Student: The target is a phosphatase from Pyramimonas obovata: MSFTTYVGDFLLEGEVQPAQVDAHLATGKYKSWLCLNSVADGETKCPKAQVEAAGIPFDSIPMGPPNWADKEGAEKILAKVAAMEKPAVIQCSTATRASAVLCAHLARKAKLDKDGALALASELGLKVGAGPPPAQAWVAMCLE

The starting minibinder has 64 residues: QLTEQTIARKMVVMLSQGEPITPEEFAARLAEAVEGLRELARRLGLDTPEVREMIRNAARFLAQ

Computed backbone of the complex, before any changes:
Amino acid sequence: MSFTTYVGDFLLEGEVQPAQVDAHLATGKYKSWLCLNSVADGETKCPKAQVEAAGIPFDSIPMGPPNWADKEGAEKILAKVAAMEKPAVIQCSTATRASAVLCAHLARKAKLDKDGALALASELGLKVGAGPPPAQAWVAMCLE
Amino acid sequence: QLTEQTIARKMVVMLSQGEPITPEEFAARLAEAVEGLRELARRLGLDTPEVREMIRNAARFLAQ
Repeated sequence: MSFTTYVGDFLLEGEVQPAQVDAHLATGKYKSWLCLNSVADGETKCPKAQVEAAGIPFDSIPMGPPNWADKEGAEKILAKVAAMEKPAVIQCSTATRASAVLCAHLARKAKLDKDGALALASELGLKVGAGPPPAQAWVAMCLE
Repeated sequence: QLTEQTIARKMVVMLSQGEPITPEEFAARLAEAVEGLRELARRLGLDTPEVREMIRNAARFLAQ
């Protein structure tokens, strides 16, 4: 079951089936795609070939164990999000990582502190407030 | 209370309504959000130079 939402000039997706990827590509709206799935997520479910066949730039930057959440990795992801041509897709498996990434990106852009970022996530329905880490801690680290 | 952060957060929420938007639509939506927040400030008796500057700053950051 996929999670689909969008925030500003981004589309957030969780796990996507090939038909769902085709539907997004058929809109002609999206200019770039970032996949955050790691080896633990089953990297073969990453839609790289399908997206690139449609002429859309695709990048894969794994986010998860053991690569969860040093600041250098976080900065690489956020630099990519800032540079992506929009409208853009950020996709992972349950949208939790995609939500954390987008939340941190928007919070930096809007000059929010940690508390403001969590309030923003709640107002947008982003999946960063559920349970203790890593998503919430990841966002906090990005706003230090 | 109206702070630069609460204003910026409100703008992001206003910009995130509906389907993904083109850069042109984003700019138009941002201008609408600025006007909407100025009108809200007037209705609440908060249309001060300080609040106007907060709105301008938030819009500038989001336009980048």

Where do they meet?

Tutor: Binder helix 1 lies against a helical patch around target Leu106, Leu120 and Glu123. The following loop reaches target Tyr6, Gly8, Lys29 and Tyr30, while helix 3 meets target Lys109 and Lys111. All structures and binding changes here are computed, and none is confirmed by measurement. Each design is compared with the best so far, the baseline.

Student: Does Q5A make this a weaker binder?

Tutor: Yes, it is predicted to be weaker. Binder Gln5, in helix 1, rests against target Leu112 and hydrogen-bonds to Asp113, including its backbone. Alanine's side chain cannot make those bonds, which may explain why the design has no reliable placement.

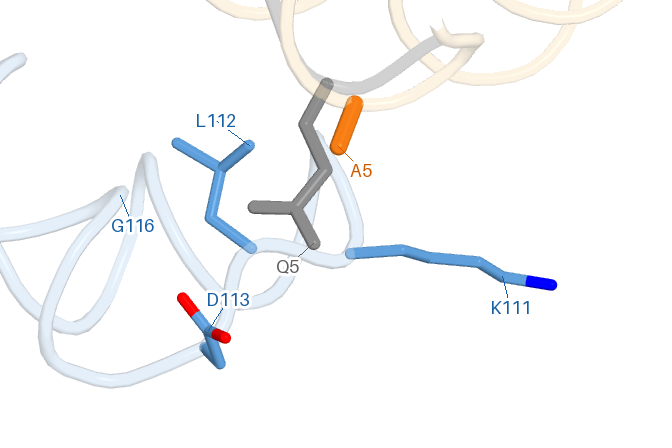
Q5A near target Leu112 and Asp113, with the old side chain gray, the new one orange and target residues blue. The close-ups each come from a single predicted structure, whose polar contacts are dashed; only those that persist from model to model count as bonds in the text.

Student: Should P20R keep, gain or lose binding?

Tutor: It is likely to lose a great deal. Binder Pro20, in the loop, sits against target Tyr6 and Tyr30. With arginine, the complex becomes uncertain. A long, positive side chain may fit poorly so near target Lys29.

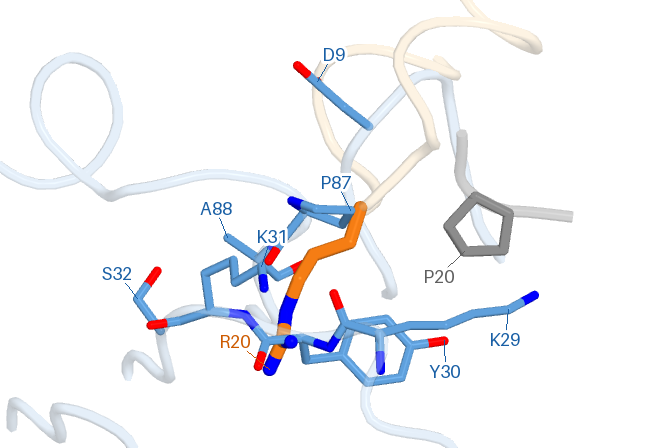
P20R, laid onto the earlier design's pose, near target Asp9, Lys29 and Tyr30.

Student: True or false: F61A changes binding very little.

Tutor: True, as predicted. Binder Phe61, in helix 3, leans on target Lys111, whereas alanine only grazes Lys109 and Lys111. The ring seems to contribute little overall, and the baseline stays.

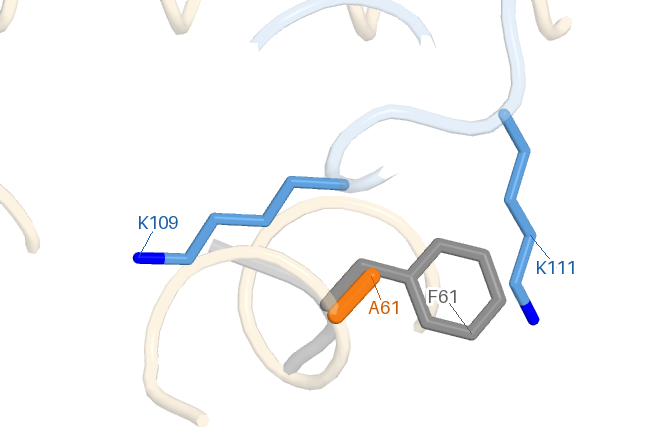
F61A beside target Lys109 and Lys111.

Student: Is the binder improved by Q5R?

Tutor: It appears not; predicted binding worsens sharply. Arginine might seem a natural partner for target Asp113, but no dependable pose emerges. Since alanine also loses here, glutamine's particular length and hydrogen-bonding geometry probably matter.

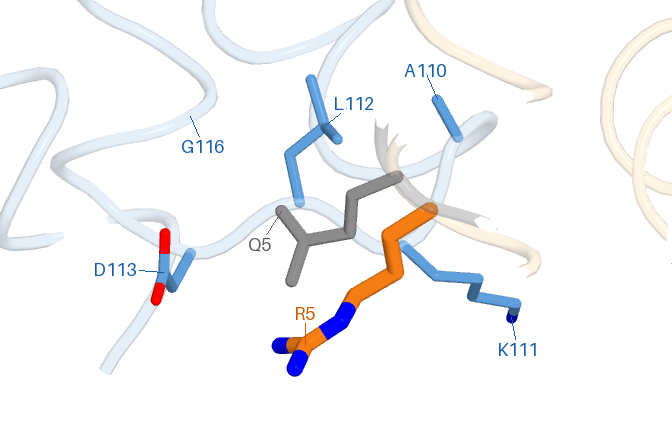
Q5R near target Lys111, Leu112 and Asp113.

Student: Does the L15T design bind less well than the baseline?

Tutor: Yes, far less well by prediction, and its placement is uncertain. Binder Leu15, in helix 1, only brushes target Gly8, so contacts do not explain the loss. Threonine, smaller and less suited to helices, might disturb the binder's own fold.

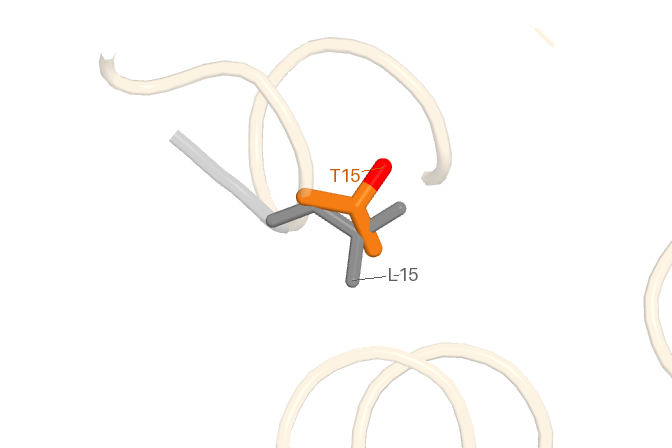
L15T, laid onto the earlier design's pose, with no target residue close enough to draw.

Student: Would you expect F61N to loosen the binder's hold?

Tutor: No, it is predicted to tighten it greatly, and this becomes the baseline. Binder Asn61 lies against target Lys111 just as phenylalanine does, so the contacts leave the gain unexplained. A polar amide may suit these lysine-rich surroundings. Simply removing the ring seems insufficient, since alanine brings no gain.

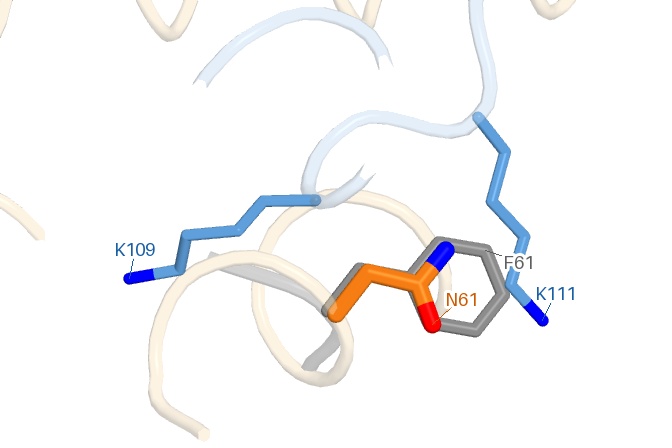
F61N beside target Lys109 and Lys111.

Student: Does V12I weaken binding?

Tutor: No, the prediction is stronger binding, so Ile12 joins Asn61 in the baseline. In this comparison, binder Val12 in helix 1 contacts target Leu120, while isoleucine also reaches Leu106 and Leu124. Its extra carbon plausibly fills this hydrophobic patch better. Nearby, binder Arg9 gains contact with target Gly116, and binder Val13 leaves target Glu123.

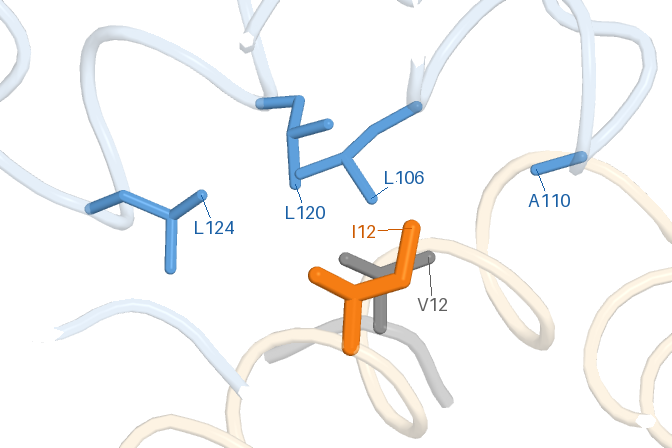
V12I among target Leu106, Ala110, Leu120 and Leu124.

Student: Is F26L expected to keep, gain or lose binding?

Tutor: It is likely to keep it. Binder Phe26, in helix 2, rests on target Asp9, which leucine hardly reaches, while binder Pro23 picks up target Lys86. The ring looks dispensable, but without a gain the baseline keeps it.

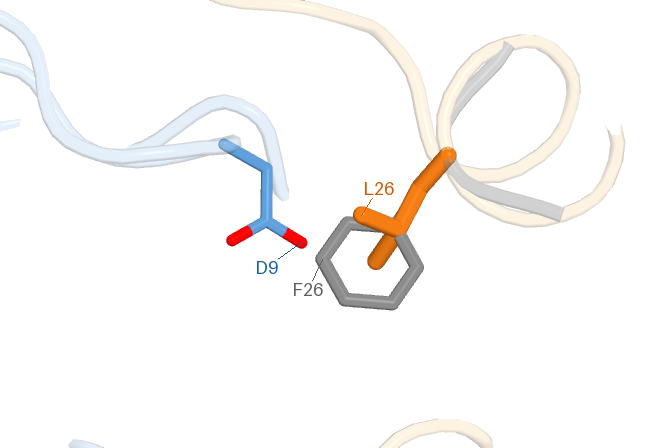
F26L beside target Asp9.

Student: True or false: A8S/I12V/A27E makes little difference.

Tutor: False; predicted binding deteriorates. In helix 1, binder Ser8 skims target Ala110 and Leu112 much as alanine does. Binder position 27, in helix 2, has no lasting target contact either way. Val12 retains target Leu106 and Leu120 but gives up Leu124, and binder Phe26 leaves target Asp9. The return to valine is a reasonable suspect given V12I, though the other mutations may contribute.

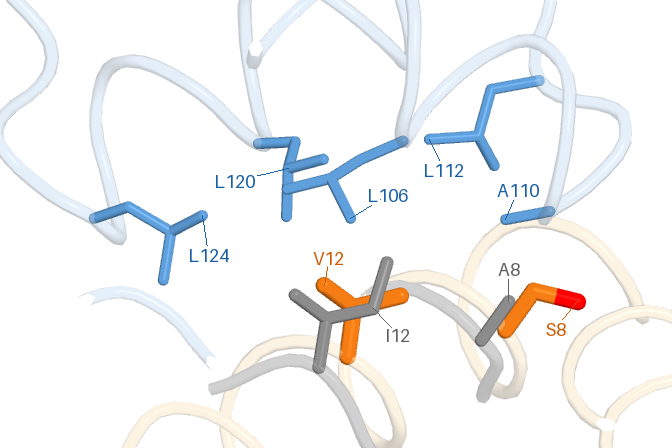
I12V and A8S near target Leu106, Ala110, Leu112, Leu120 and Leu124.

Student: Does R9I/N61S/L62E improve the binder?

Tutor: It appears not; computed binding is much worse. Binder Arg9, in helix 1, lies along target Leu112 and Leu120 and forms a salt bridge with Glu123. Isoleucine keeps the leucine contacts but loses the bridge. In helix 3, Ser61 gives up target Lys111, and Glu62 lacks the backbone hydrogen bond that Leu62 makes to target Lys109. Any of these losses could matter, and this design cannot separate them.

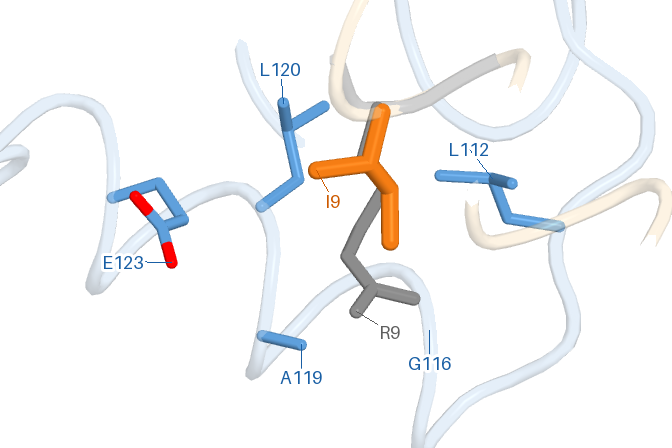
R9I near target Leu112, Leu120 and Glu123.

Student: Does the I12L design bind less well?

Tutor: No, about as well in the prediction, and Ile12 stays. Binder Leu12 contacts target Leu106 and Leu120 but not Leu124, and binder Phe26 slips off target Asp9. Reaching Leu124 therefore seems optional. Hydrophobic bulk a little beyond valine's may be what counts.

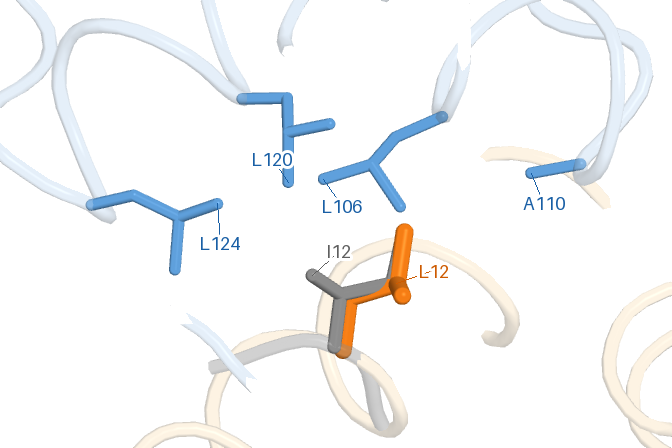
I12L among target Leu106, Leu120 and Leu124.

Student: Would you expect E19P/P20A/I21L to loosen the hold?

Tutor: No, the modelled hold tightens, and all three loop mutations enter the baseline. Binder Pro19 gives up glutamate's salt bridge to target Lys29, but binder Glu25 now makes one. Ala20 keeps proline's contacts with target Asp9 and Phe10, drops Tyr6, Leu11 and Tyr30, and adds a backbone hydrogen bond to Lys29. Leu21 preserves the backbone-to-backbone bond with target Gly8 and also nestles against it, while binder Thr22 gains target Pro87. The loop seems to settle better, though no single mutation can take the credit.

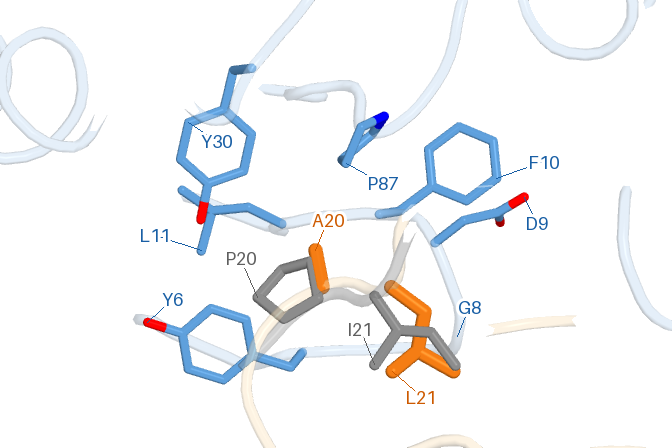
P20A and I21L near target Gly8, Asp9, Phe10, Tyr30 and Pro87.

Student: Does A20M make it a weaker binder?

Tutor: Yes, weaker by prediction. Binder Met20 only grazes target Gly8, Asp9 and Pro87, without alanine's Phe10 contact or backbone bond to Lys29. Binder Thr22 and Glu25 lose their partners too. As with arginine, a long side chain may keep the loop from seating.

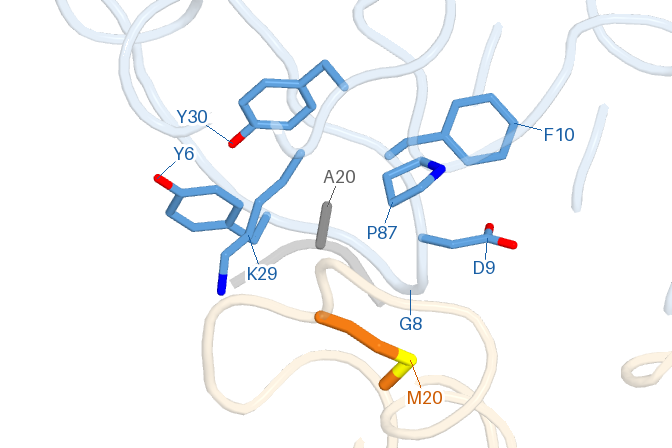
A20M near target Asp9, Phe10, Lys29 and Pro87.

Student: Should P23W keep, gain or lose binding?

Tutor: It is likely to lose binding. Binder Pro23, in helix 2, lightly touches target Lys86. Tryptophan finds no stable contact despite its size, and binder Thr22 leaves target Pro87. Proline may help by shaping the turn into the helix.

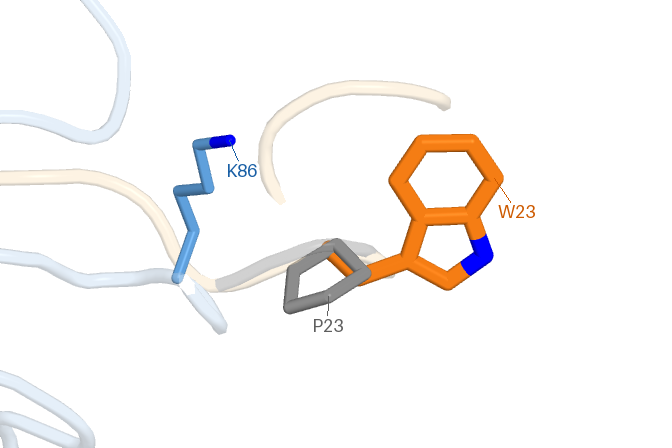
P23W near target Lys86.

Student: True or false: A20V changes binding very little.

Tutor: True, according to the prediction, so Ala20 stays. Binder Val20 keeps alanine's contacts, including the backbone bond to target Lys29, and extends to Tyr6, Tyr30 and Pro87. Binder Leu15 and Phe26 also engage target Gly8, while binder Thr22 loses target Pro87. A compact side chain seems to fit, but more contacts need not mean a better design.

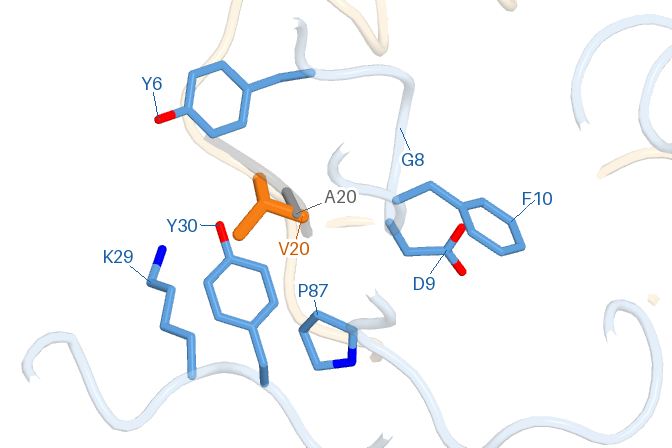
A20V near target Tyr6, Asp9, Phe10, Lys29, Tyr30 and Pro87.

Student: Is the binder improved by L21P/T22S/F26R?

Tutor: It appears not; predicted binding falls steeply. Binder Pro21 loses the backbone bond to target Gly8, plausibly because proline has no amide hydrogen to donate. Ser22 loses target Pro87. Arg26 forms a salt bridge with target Asp9 but brings positive charge close to target Lys109. The bridge from binder Glu25 to target Lys29 also disappears. The blame cannot be assigned to one mutation.

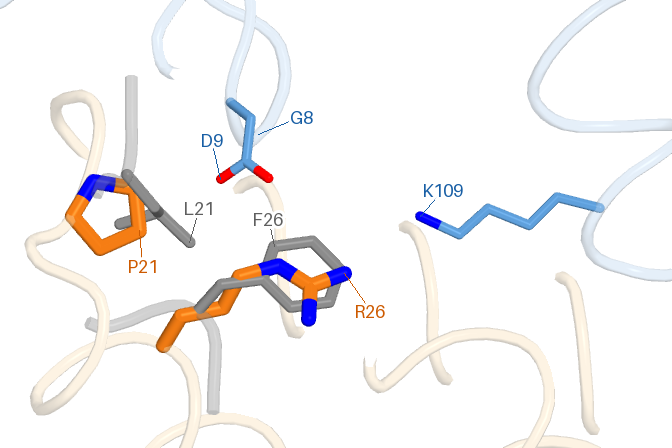
L21P and F26R near target Gly8, Asp9 and Lys109.

Student: Does the I12K design bind less well than the baseline?

Tutor: Yes, it is expected to bind far less well. Binder Ile12 sits against target Leu106 and Leu120, whereas the lysine design has no trustworthy pose. Burying a charge among those leucines is probably costly.

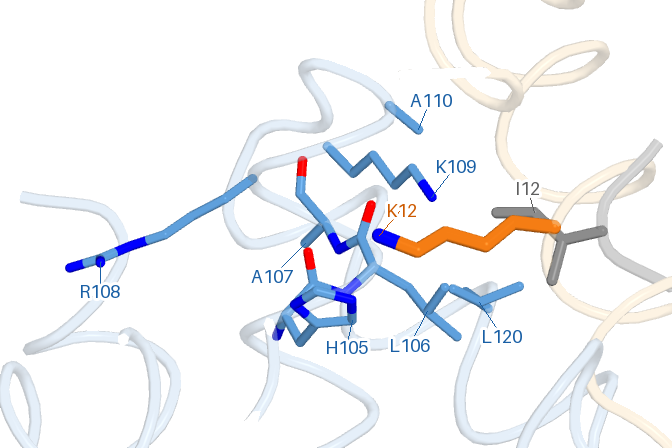
I12K, laid onto the earlier design's pose, near target Leu106, Ala110 and Leu120.

Student: Which design comes out best overall?

Tutor: The one carrying V12I/E19P/P20A/I21L/F61N, which has a confidently modelled interface and is predicted to bind far better than the start: QLTEQTIARKMIVMLSQGPALTPEEFAARLAEAVEGLRELARRLGLDTPEVREMIRNAARNLAQ

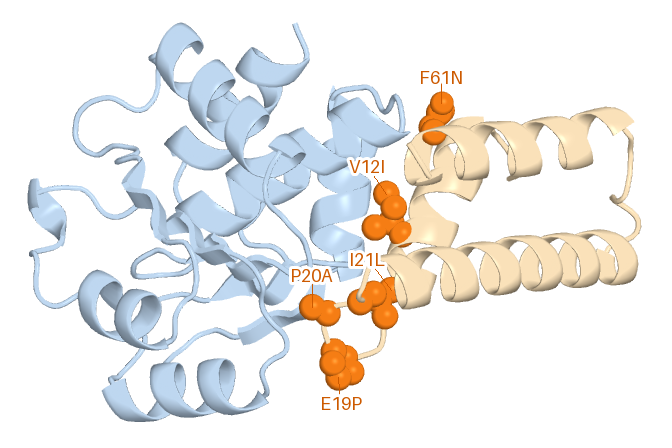
The final complex, with the target pale blue, the binder pale orange and side chains that differ from the start as orange spheres.

Student: What does this target want from a binder?

Tutor: In binder helix 1, the predictions favor Gln5 bonding to target Asp113, and isoleucine or leucine at 12 against target Leu106 and Leu120. They support keeping Leu15, perhaps for the fold, and Arg9 bridging to target Glu123, though Arg9 is never changed alone.

In the binder loop, they favor Pro19, Ala20 and Leu21 together, with valine also acceptable at 20. That arrangement gives backbone bonds to target Gly8 and Lys29 and lets binder Glu25 pair with Lys29. In helix 3, they favor Asn61 beside target Lys111, with the backbones of binder Leu62 and Gln64 bonding to target Lys109.

They count against alanine or arginine at binder position 5, lysine at 12, threonine at 15, long side chains at 20 and tryptophan at 23. Proline at 21 is also suspect, although it appears only alongside other mutations.